Edits to a minibinder against a phage major tail tube protein

The target was the phage major tail tube protein from Betaproteobacteria, possibly a single domain of it.

Target sequence: MALPSKLKGFNLFHNGENFVGKIAEVTLPKLTRKMEDWQGGGMSGPIKVDFGNEGIQMEWTAGGFLKSVLQQYGITQHDGVLLRFAGGYQAEDSASYDAVEIVVKGRHMEIDPGTAKAKEDTAFKVTTVASYYKVSVNGEDIIEIDFVNMIEKINGNDLLAALRAAIGL

Starting binder sequence: SNKEEAAIIARGRAALEENRKLFAKLRKLYDRLLAARLAGGKDSEKEIKRLEKQIKAVDREIRKYRREFFVQAMKNLALKAEQAAQ

Predicted structure:
């Protein structure tokens, strides 16, 4: 058994802008399955059916005032907010790193500039709600979820493809 | 029957179309919510609560249409399996 990998460093990109050195903390998105009862005609009782993932959001905190994030206020609509977390994880008994990348597309639900105090770092907090999520490790896509187009890929297998095909898509 | 299958496909496709429309609506609501939170003041607090209520309603509709997509897709898979067994 190898020792656990630890996060050795990360970058957060906001619409292509590298926020390196500005981000204090990222709360990576939770992935939660939506299980519901379903009973078809003729069945004696319900069964649990996996209706895909719950909503996904990402929270992150900067140690300073981020002008480009606030410029979303009143700006013409575009393809949304793109966040990319790029982290390097390494076990203490290994010379190699796992490159973990998480991509979220969505909209900022909240931007909290925090309390302005002279000579103190500002806790600039942002919560972003996702319509798209992808996690990759060493360039291999592990999970990809597109809530708009009903795509869910796990380890390269599109779990919703057969369902889309069943309605002619 | 062909009519049954056509109806299932139509309902499934309509559910996906409604899902796409609702995400577009949700995007606009989040933009307005962010603007209200940044503006501040008493009028902004009332607007924030109104928008949060609308967002919750849109989230419920999205879940409804996601469920409808799954249900119609599963119905057609069952129909196809029955037809193949004949």
């Amino acid at each position: 058994m190898a020792l656990p990998s630890k996060l050795k460093g990360f970058n957060l990109f906001h619409n292509g802008e590298n926020f390196v050195g500005k981000i204090a903390e990222v709360t990576l998105p939770k992935l939660t399955r939506k299980m519901e009862d379903w009973q078809g005609g003729g069945m004696s009782g319900p069964i649990k059916v996996d209706f895909g993932n719950e909503g996904i959001q990402m929270e992150w905190t900067a140690g300073g005032f981020l002008k480009s994030v606030l410029q979303q206020y009143g700006i013409t609509q575009h393809d949304g907010v793109l966040l990319r977390f790029a982290g390097g994880y390494q076990a203490e008994d290994s010379a190699s790193y796992d490159a973990v990348e998480i991509v979220v597309k969505g909209r900022h639900m909240e931007i909290d500039p925090g309390t302005a105090k002279a000579k103190e770092d500002t806790a600039f907090k942002v919560t972003t709600v996702a319509s798209y999520y992808k996690v990759s490790v060493n360039g291999e896509d592990i999970i990809e979820i597109d809530f708009v187009n009903m795509i869910e890929k796990i380890n390269g297998n599109d779990l919703l493809a057969a369902l889309r095909a069943a309605i002619g898509l | 029957s062909n009519k049954e299958e056509a109806a299932i496909i139509a309902r499934g496709r309509a559910a996906l179309e409604e899902n796409r429309k609702l995400f577009a609506k949700l995007r606009k609501l989040y933009d307005r919510l962010l603007a209200a939170r940044l503006a501040g003041g008493k009028d902004s607090e009332k607007e924030i609560k109104r928008l949060e209520k609308q967002i919750k309603a849109v989230d419920r509709e999205i879940r409804k249409y996601r469920r409808e997509f799954f249900v119609q897709a599963m119905k057609n898979l069952a129909l196809k399996a029955e037809q193949a067994a004949q």

All structures and outcomes here are computed predictions, not measurements.

The first candidate, G12→L + V71→T, was a poorer predicted binder than the starting design. In the binder's first helix, L12 packed against target L163 and I167, where glycine had only grazed I167. In the second helix, position 71 traded a faint touch on target W38 for one on F51. Binder F69 lost target L163, and binder R66 lost its hydrogen bond to the target F51 backbone, so the added bulk may have unsettled existing contacts.

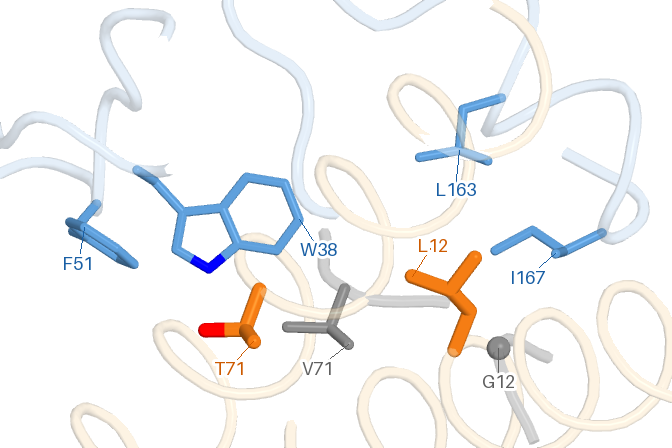
G12→L + V71→T near target W38, F51, L163 and I167, with old side chains gray, new ones orange and target residues blue. In every panel, a dashed line is a polar contact in that particular model; the text follows the consensus of the predictions, so the two can differ.

R27→P + L33→H + R37→N + R67→M was predicted to diminish binding, and the binder adopted a different pose. Its R37 had hydrogen-bonded to the target M109 backbone, and its R67 had formed a salt bridge with target E36. Both interactions vanished, while H33 and N37 settled against target F13. Proline may also have distorted the first helix. The starting design was kept.

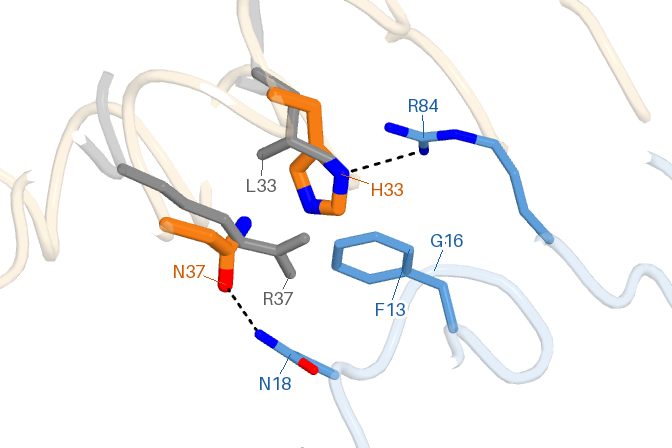
R37→N and L33→H near target F13, N18 and R84, with the old binder laid onto the new pose.

With R27→K + F69→P + A73→E + L77→Y, predicted affinity was far lower, and no reliable placement emerged. Binder F69 had rested on target M150, L163, R164 and I167, with binder A73 against target L163. A proline within the second helix and a charge facing this largely hydrophobic surface were both plausible causes.

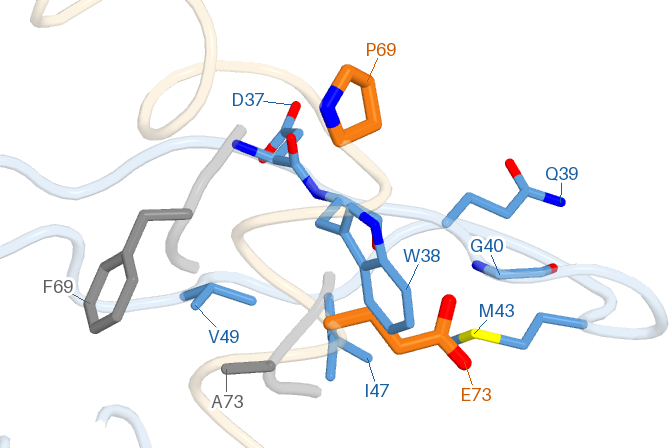
F69→P and A73→E, laid onto the earlier design's pose, near target W38, M43, I47 and V49.

The predicted effect of A35→I + A73→I was negative. The isoleucines kept the alanines' partners, target Y73 and L163 respectively. However, binder F69 slipped off target L163 and R164, and binder L16 left target I167. The branched side chains may have held the helices slightly away from the surface.

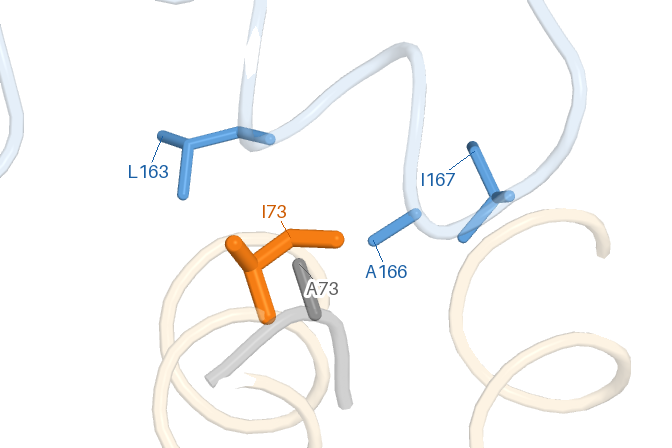
A73→I near target L163, A166 and I167.

R13→F + R20→Q + L34→F + F70→D gave a much poorer predicted binder, with no dependable pose. Binder F70 had lain against target F51, M150, L160 and L163, a nonpolar setting where aspartate would be costly to bury. The edits also removed the arginines that hydrogen-bonded to target N149 and the backbone of I167 and G168, so the loss could not be assigned to one position.

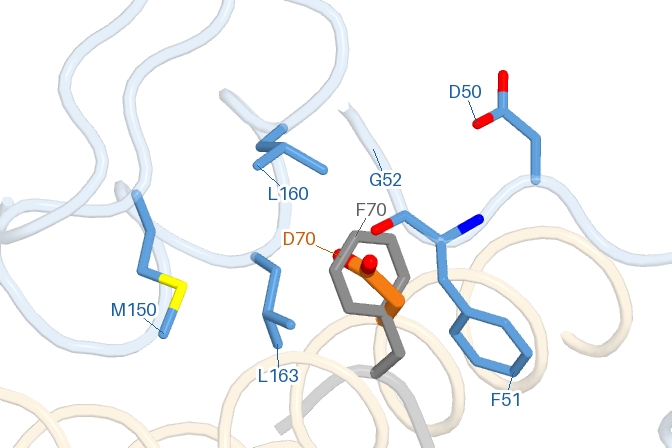
F70→D near target F51, M150, L160 and L163.

R20→N + Q72→M was predicted to diminish binding sharply. Binder R20 had hydrogen-bonded to target N149, whereas the shorter asparagine only brushed V148. Binder N19 also lost its bond to the target V148 backbone. Position 72 had made little contact and now made no steady one, suggesting that arginine's reach to this target loop was the greater loss.

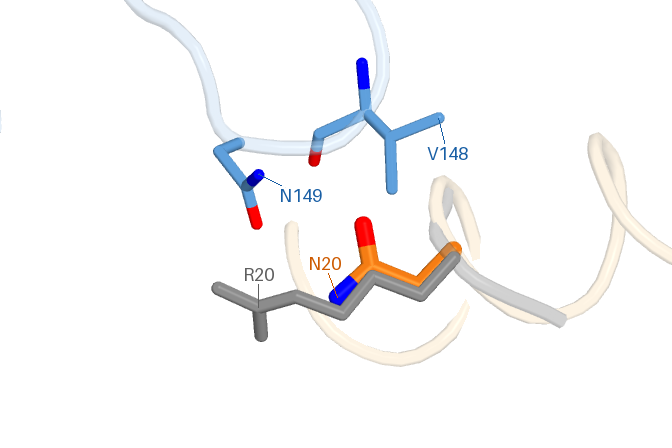
R20→N near target V148 and N149.

For F23→H + R63→W, predicted affinity was higher. Binder R63 had sat near the similarly charged target K34, while tryptophan packed against K34 and F51. Binder H23 retained the phenylalanine's contacts with target F147 and V148 but gave up S131. Exchanging repulsion for packing may have helped, although neither edit was tested alone. This candidate became the best design so far.

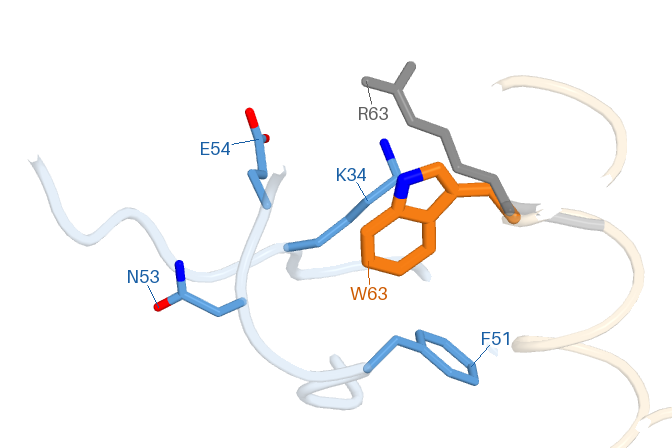
R63→W near target K34, F51, N53 and E54.

I9→V + Y30→F + L38→I + R66→L had a strongly negative predicted effect and left the pose uncertain. Three edits were conservative, but all altered contacting residues: binder I9 had met target I167, Y30 had met target M109 and V129, and L38 had met target L70. Leucine at 66 could not replace arginine's hydrogen bond to the target F51 backbone, one possible explanation.

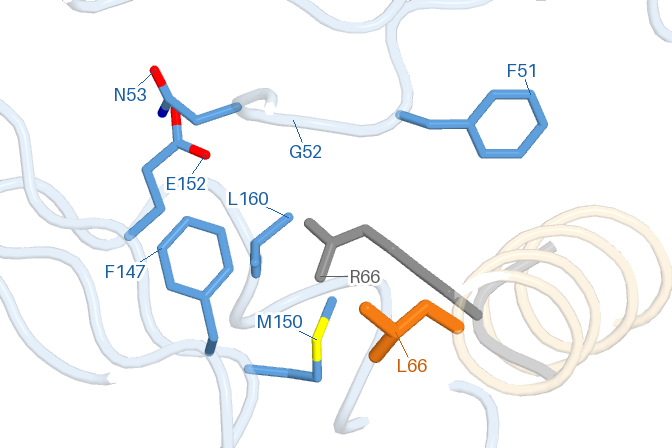
R66→L near target F51, M150 and E152.

Predicted affinity also fell far below the best design so far with I9→F + R13→S. Binder F9 packed on target I167 and G168, but S13 was barely in reach of the target. Arginine had hydrogen-bonded to the backbone of those same residues, near the target's C-terminus. Aromatic packing apparently did not make up for that polar anchor.

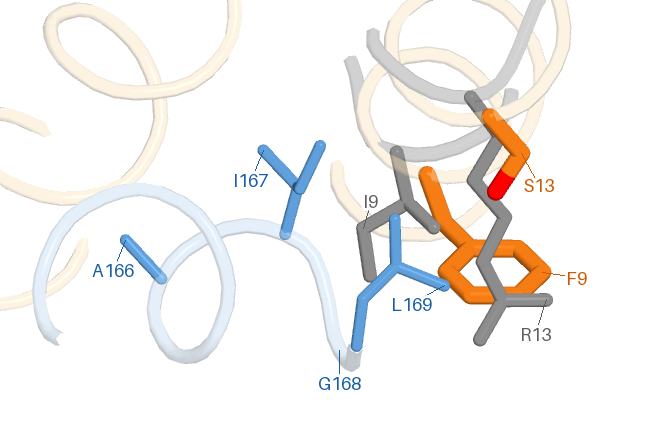
R13→S and I9→F near target I167, G168 and L169.

L16→F + I48→A + F70→I + N76→R produced a better predicted binder. Binder F16 kept target M150 and exchanged I167 for N149 and L169. The smaller I70 held target F51 and L163 while releasing L160, and neighboring binder V71 now packed on target W38 and F51. Binder R76 preserved the hydrogen bond to the target A166 backbone and added packing there. Position 48 had no steady contact either way. A closer overall fit was a reasonable inference, and all four edits were carried forward.

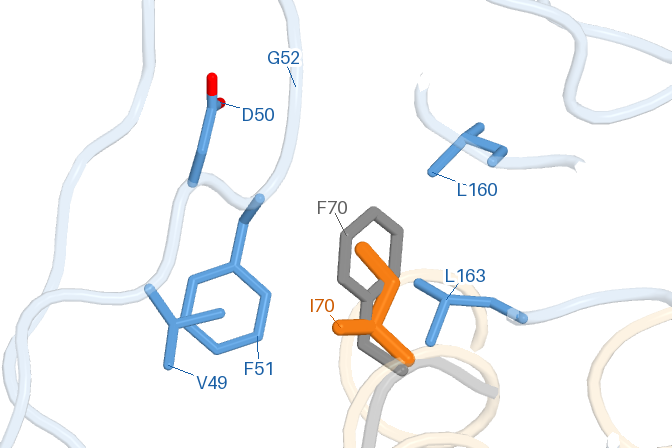
F70→I near target V49, F51, L160 and L163.

A6→Q + M74→L left predicted affinity essentially unchanged. Neither residue at binder position 6 engaged the target steadily. Binder L74 kept methionine's contacts with target W38 and V49 and also reached L163, so either aliphatic side chain seemed to suit this patch. The edits were not kept.

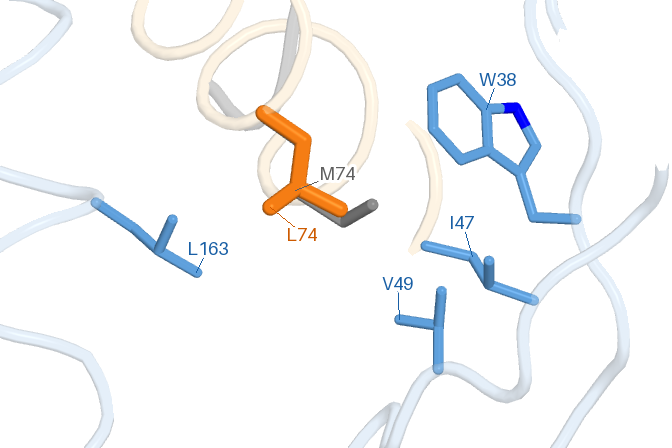
M74→L near target W38, I47, V49 and L163.

The predicted effect of F16→Y + M74→L was likewise neutral. Binder Y16 preserved the ring's packing on target N149, M150 and L169 and added a hydrogen bond to the N149 backbone, while L74 behaved as before. The new bond may only have repaid the cost of taking a hydroxyl out of water. The best design so far stood.

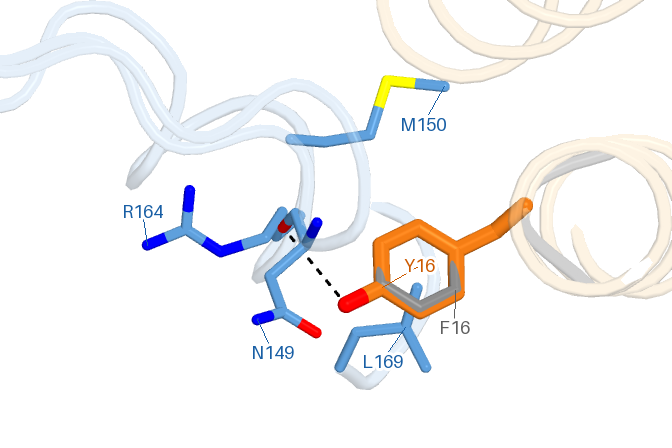
F16→Y near target N149, M150, R164 and L169.

R27→A + W63→R + V71→L + M74→L made little difference to predicted binding and was not adopted. Binder A27 lost arginine's hydrogen bond to the target H78 backbone but escaped its repulsion with target R107. Binder R63 brought positive charge back beside target K34. Binder L71 stayed on target W38 and F51, while L74 packed only on L163. Gains and losses may have canceled, but tryptophan at 63 was not essential in this combination.

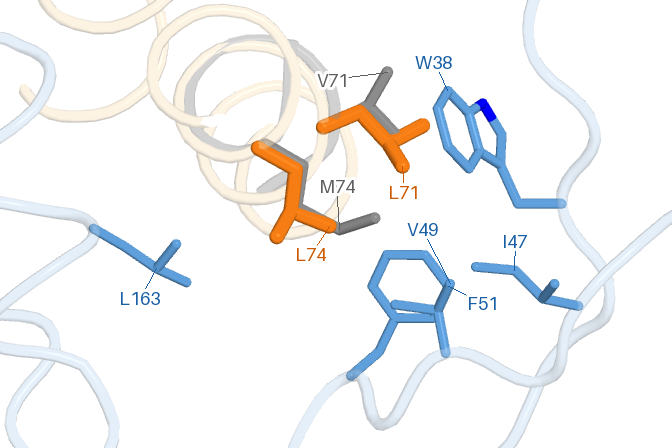
M74→L and V71→L near target W38, V49, F51 and L163.

F16→M + R27→I + R37→M + M74→P was a far poorer predicted binder and could not be placed with confidence. It removed the ring lying on target M150 and the arginines bonded to the backbone of target H78 and M109. Proline at 74 may also have bent the second helix where it met target W38 and V49.

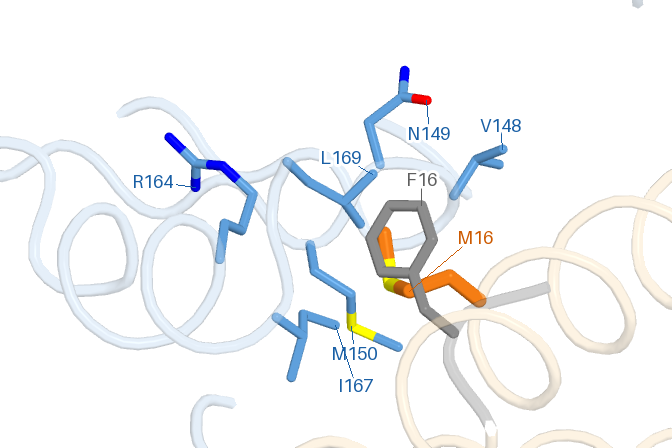
F16→M near target N149, M150 and L169.

Predicted affinity was lower for L33→T + R37→Y + M74→F + R76→Y. Binder T33 and Y37 made no steady contact, forfeiting the bond to the target M109 backbone. Binder F74 left target W38 and V49 for L159. Binder Y76 packed on target A162, L163 and A166 but lost the hydrogen bond to A166. The aromatic replacements seemed a poor trade for the earlier backbone bonds and packing.

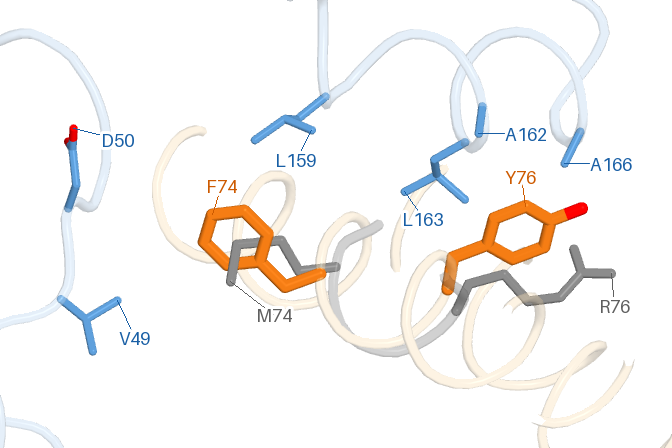
R76→Y and M74→F near target V49, L159, L163 and A166, with the old binder laid onto the new pose.

F16→L + W63→R, which restored two starting residues, was predicted to diminish binding. Binder L16 returned to target M150 and I167, losing N149 and L169, and R63 scarcely touched target K34. Since R63 had been tolerated in another combination, the result pointed toward the ring at 16, without isolating it.

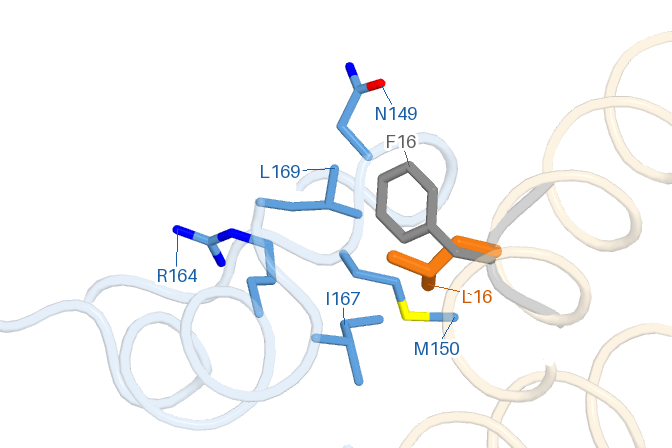
F16→L near target N149, M150, I167 and L169.

The best design overall carried L16→F + F23→H + I48→A + R63→W + F70→I + N76→R. It was a far better predicted binder than the starting design, with a confidently modelled interface.

Final binder sequence: SNKEEAAIIARGRAAFEENRKLHAKLRKLYDRLLAARLAGGKDSEKEAKRLEKQIKAVDREIWKYRREFIVQAMKRLALKAEQAAQ

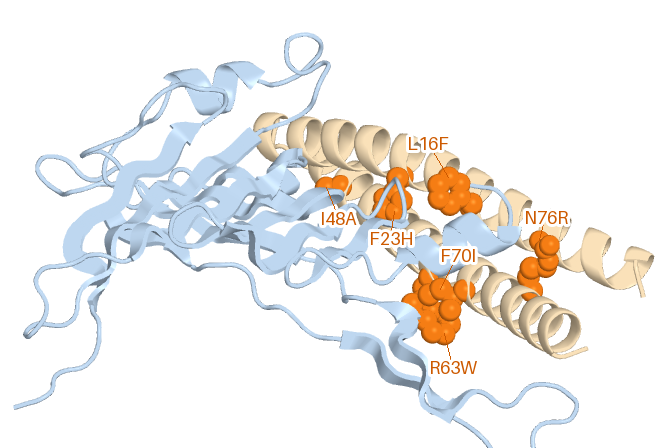
The final complex, with the target pale blue, the binder pale orange and side chains that differ from the start as orange spheres.

The predictions favored two intact helices, with nonpolar side chains covering target W38, V49, F51, M150, L163 and I167. On the binder, that meant I9, phenylalanine or tyrosine at 16, F69, a hydrophobic residue such as isoleucine at 70, valine or leucine at 71, a small A73, and methionine or leucine at 74. Binder Y30, L34 and L38 extended the packing toward target M109, I111 and L70. H23 and W63 were favored as a pair.

Polar anchors accompanied this packing. Binder R13, N19, R37, R66 and R76 hydrogen-bonded to the target backbone, and R20 reached target V148. Binder D31, R66 and R67 formed salt bridges with target R107, E152 and E36, respectively.

Candidates fared worse in the predictions when they put proline in a helix, placed acidic residues at 70 or 73, added bulk at 12 or at 35 and 73, or replaced the arginines at 13, 20, 37 or 66. Because every candidate combined edits, these preferences remained inferences about individual positions.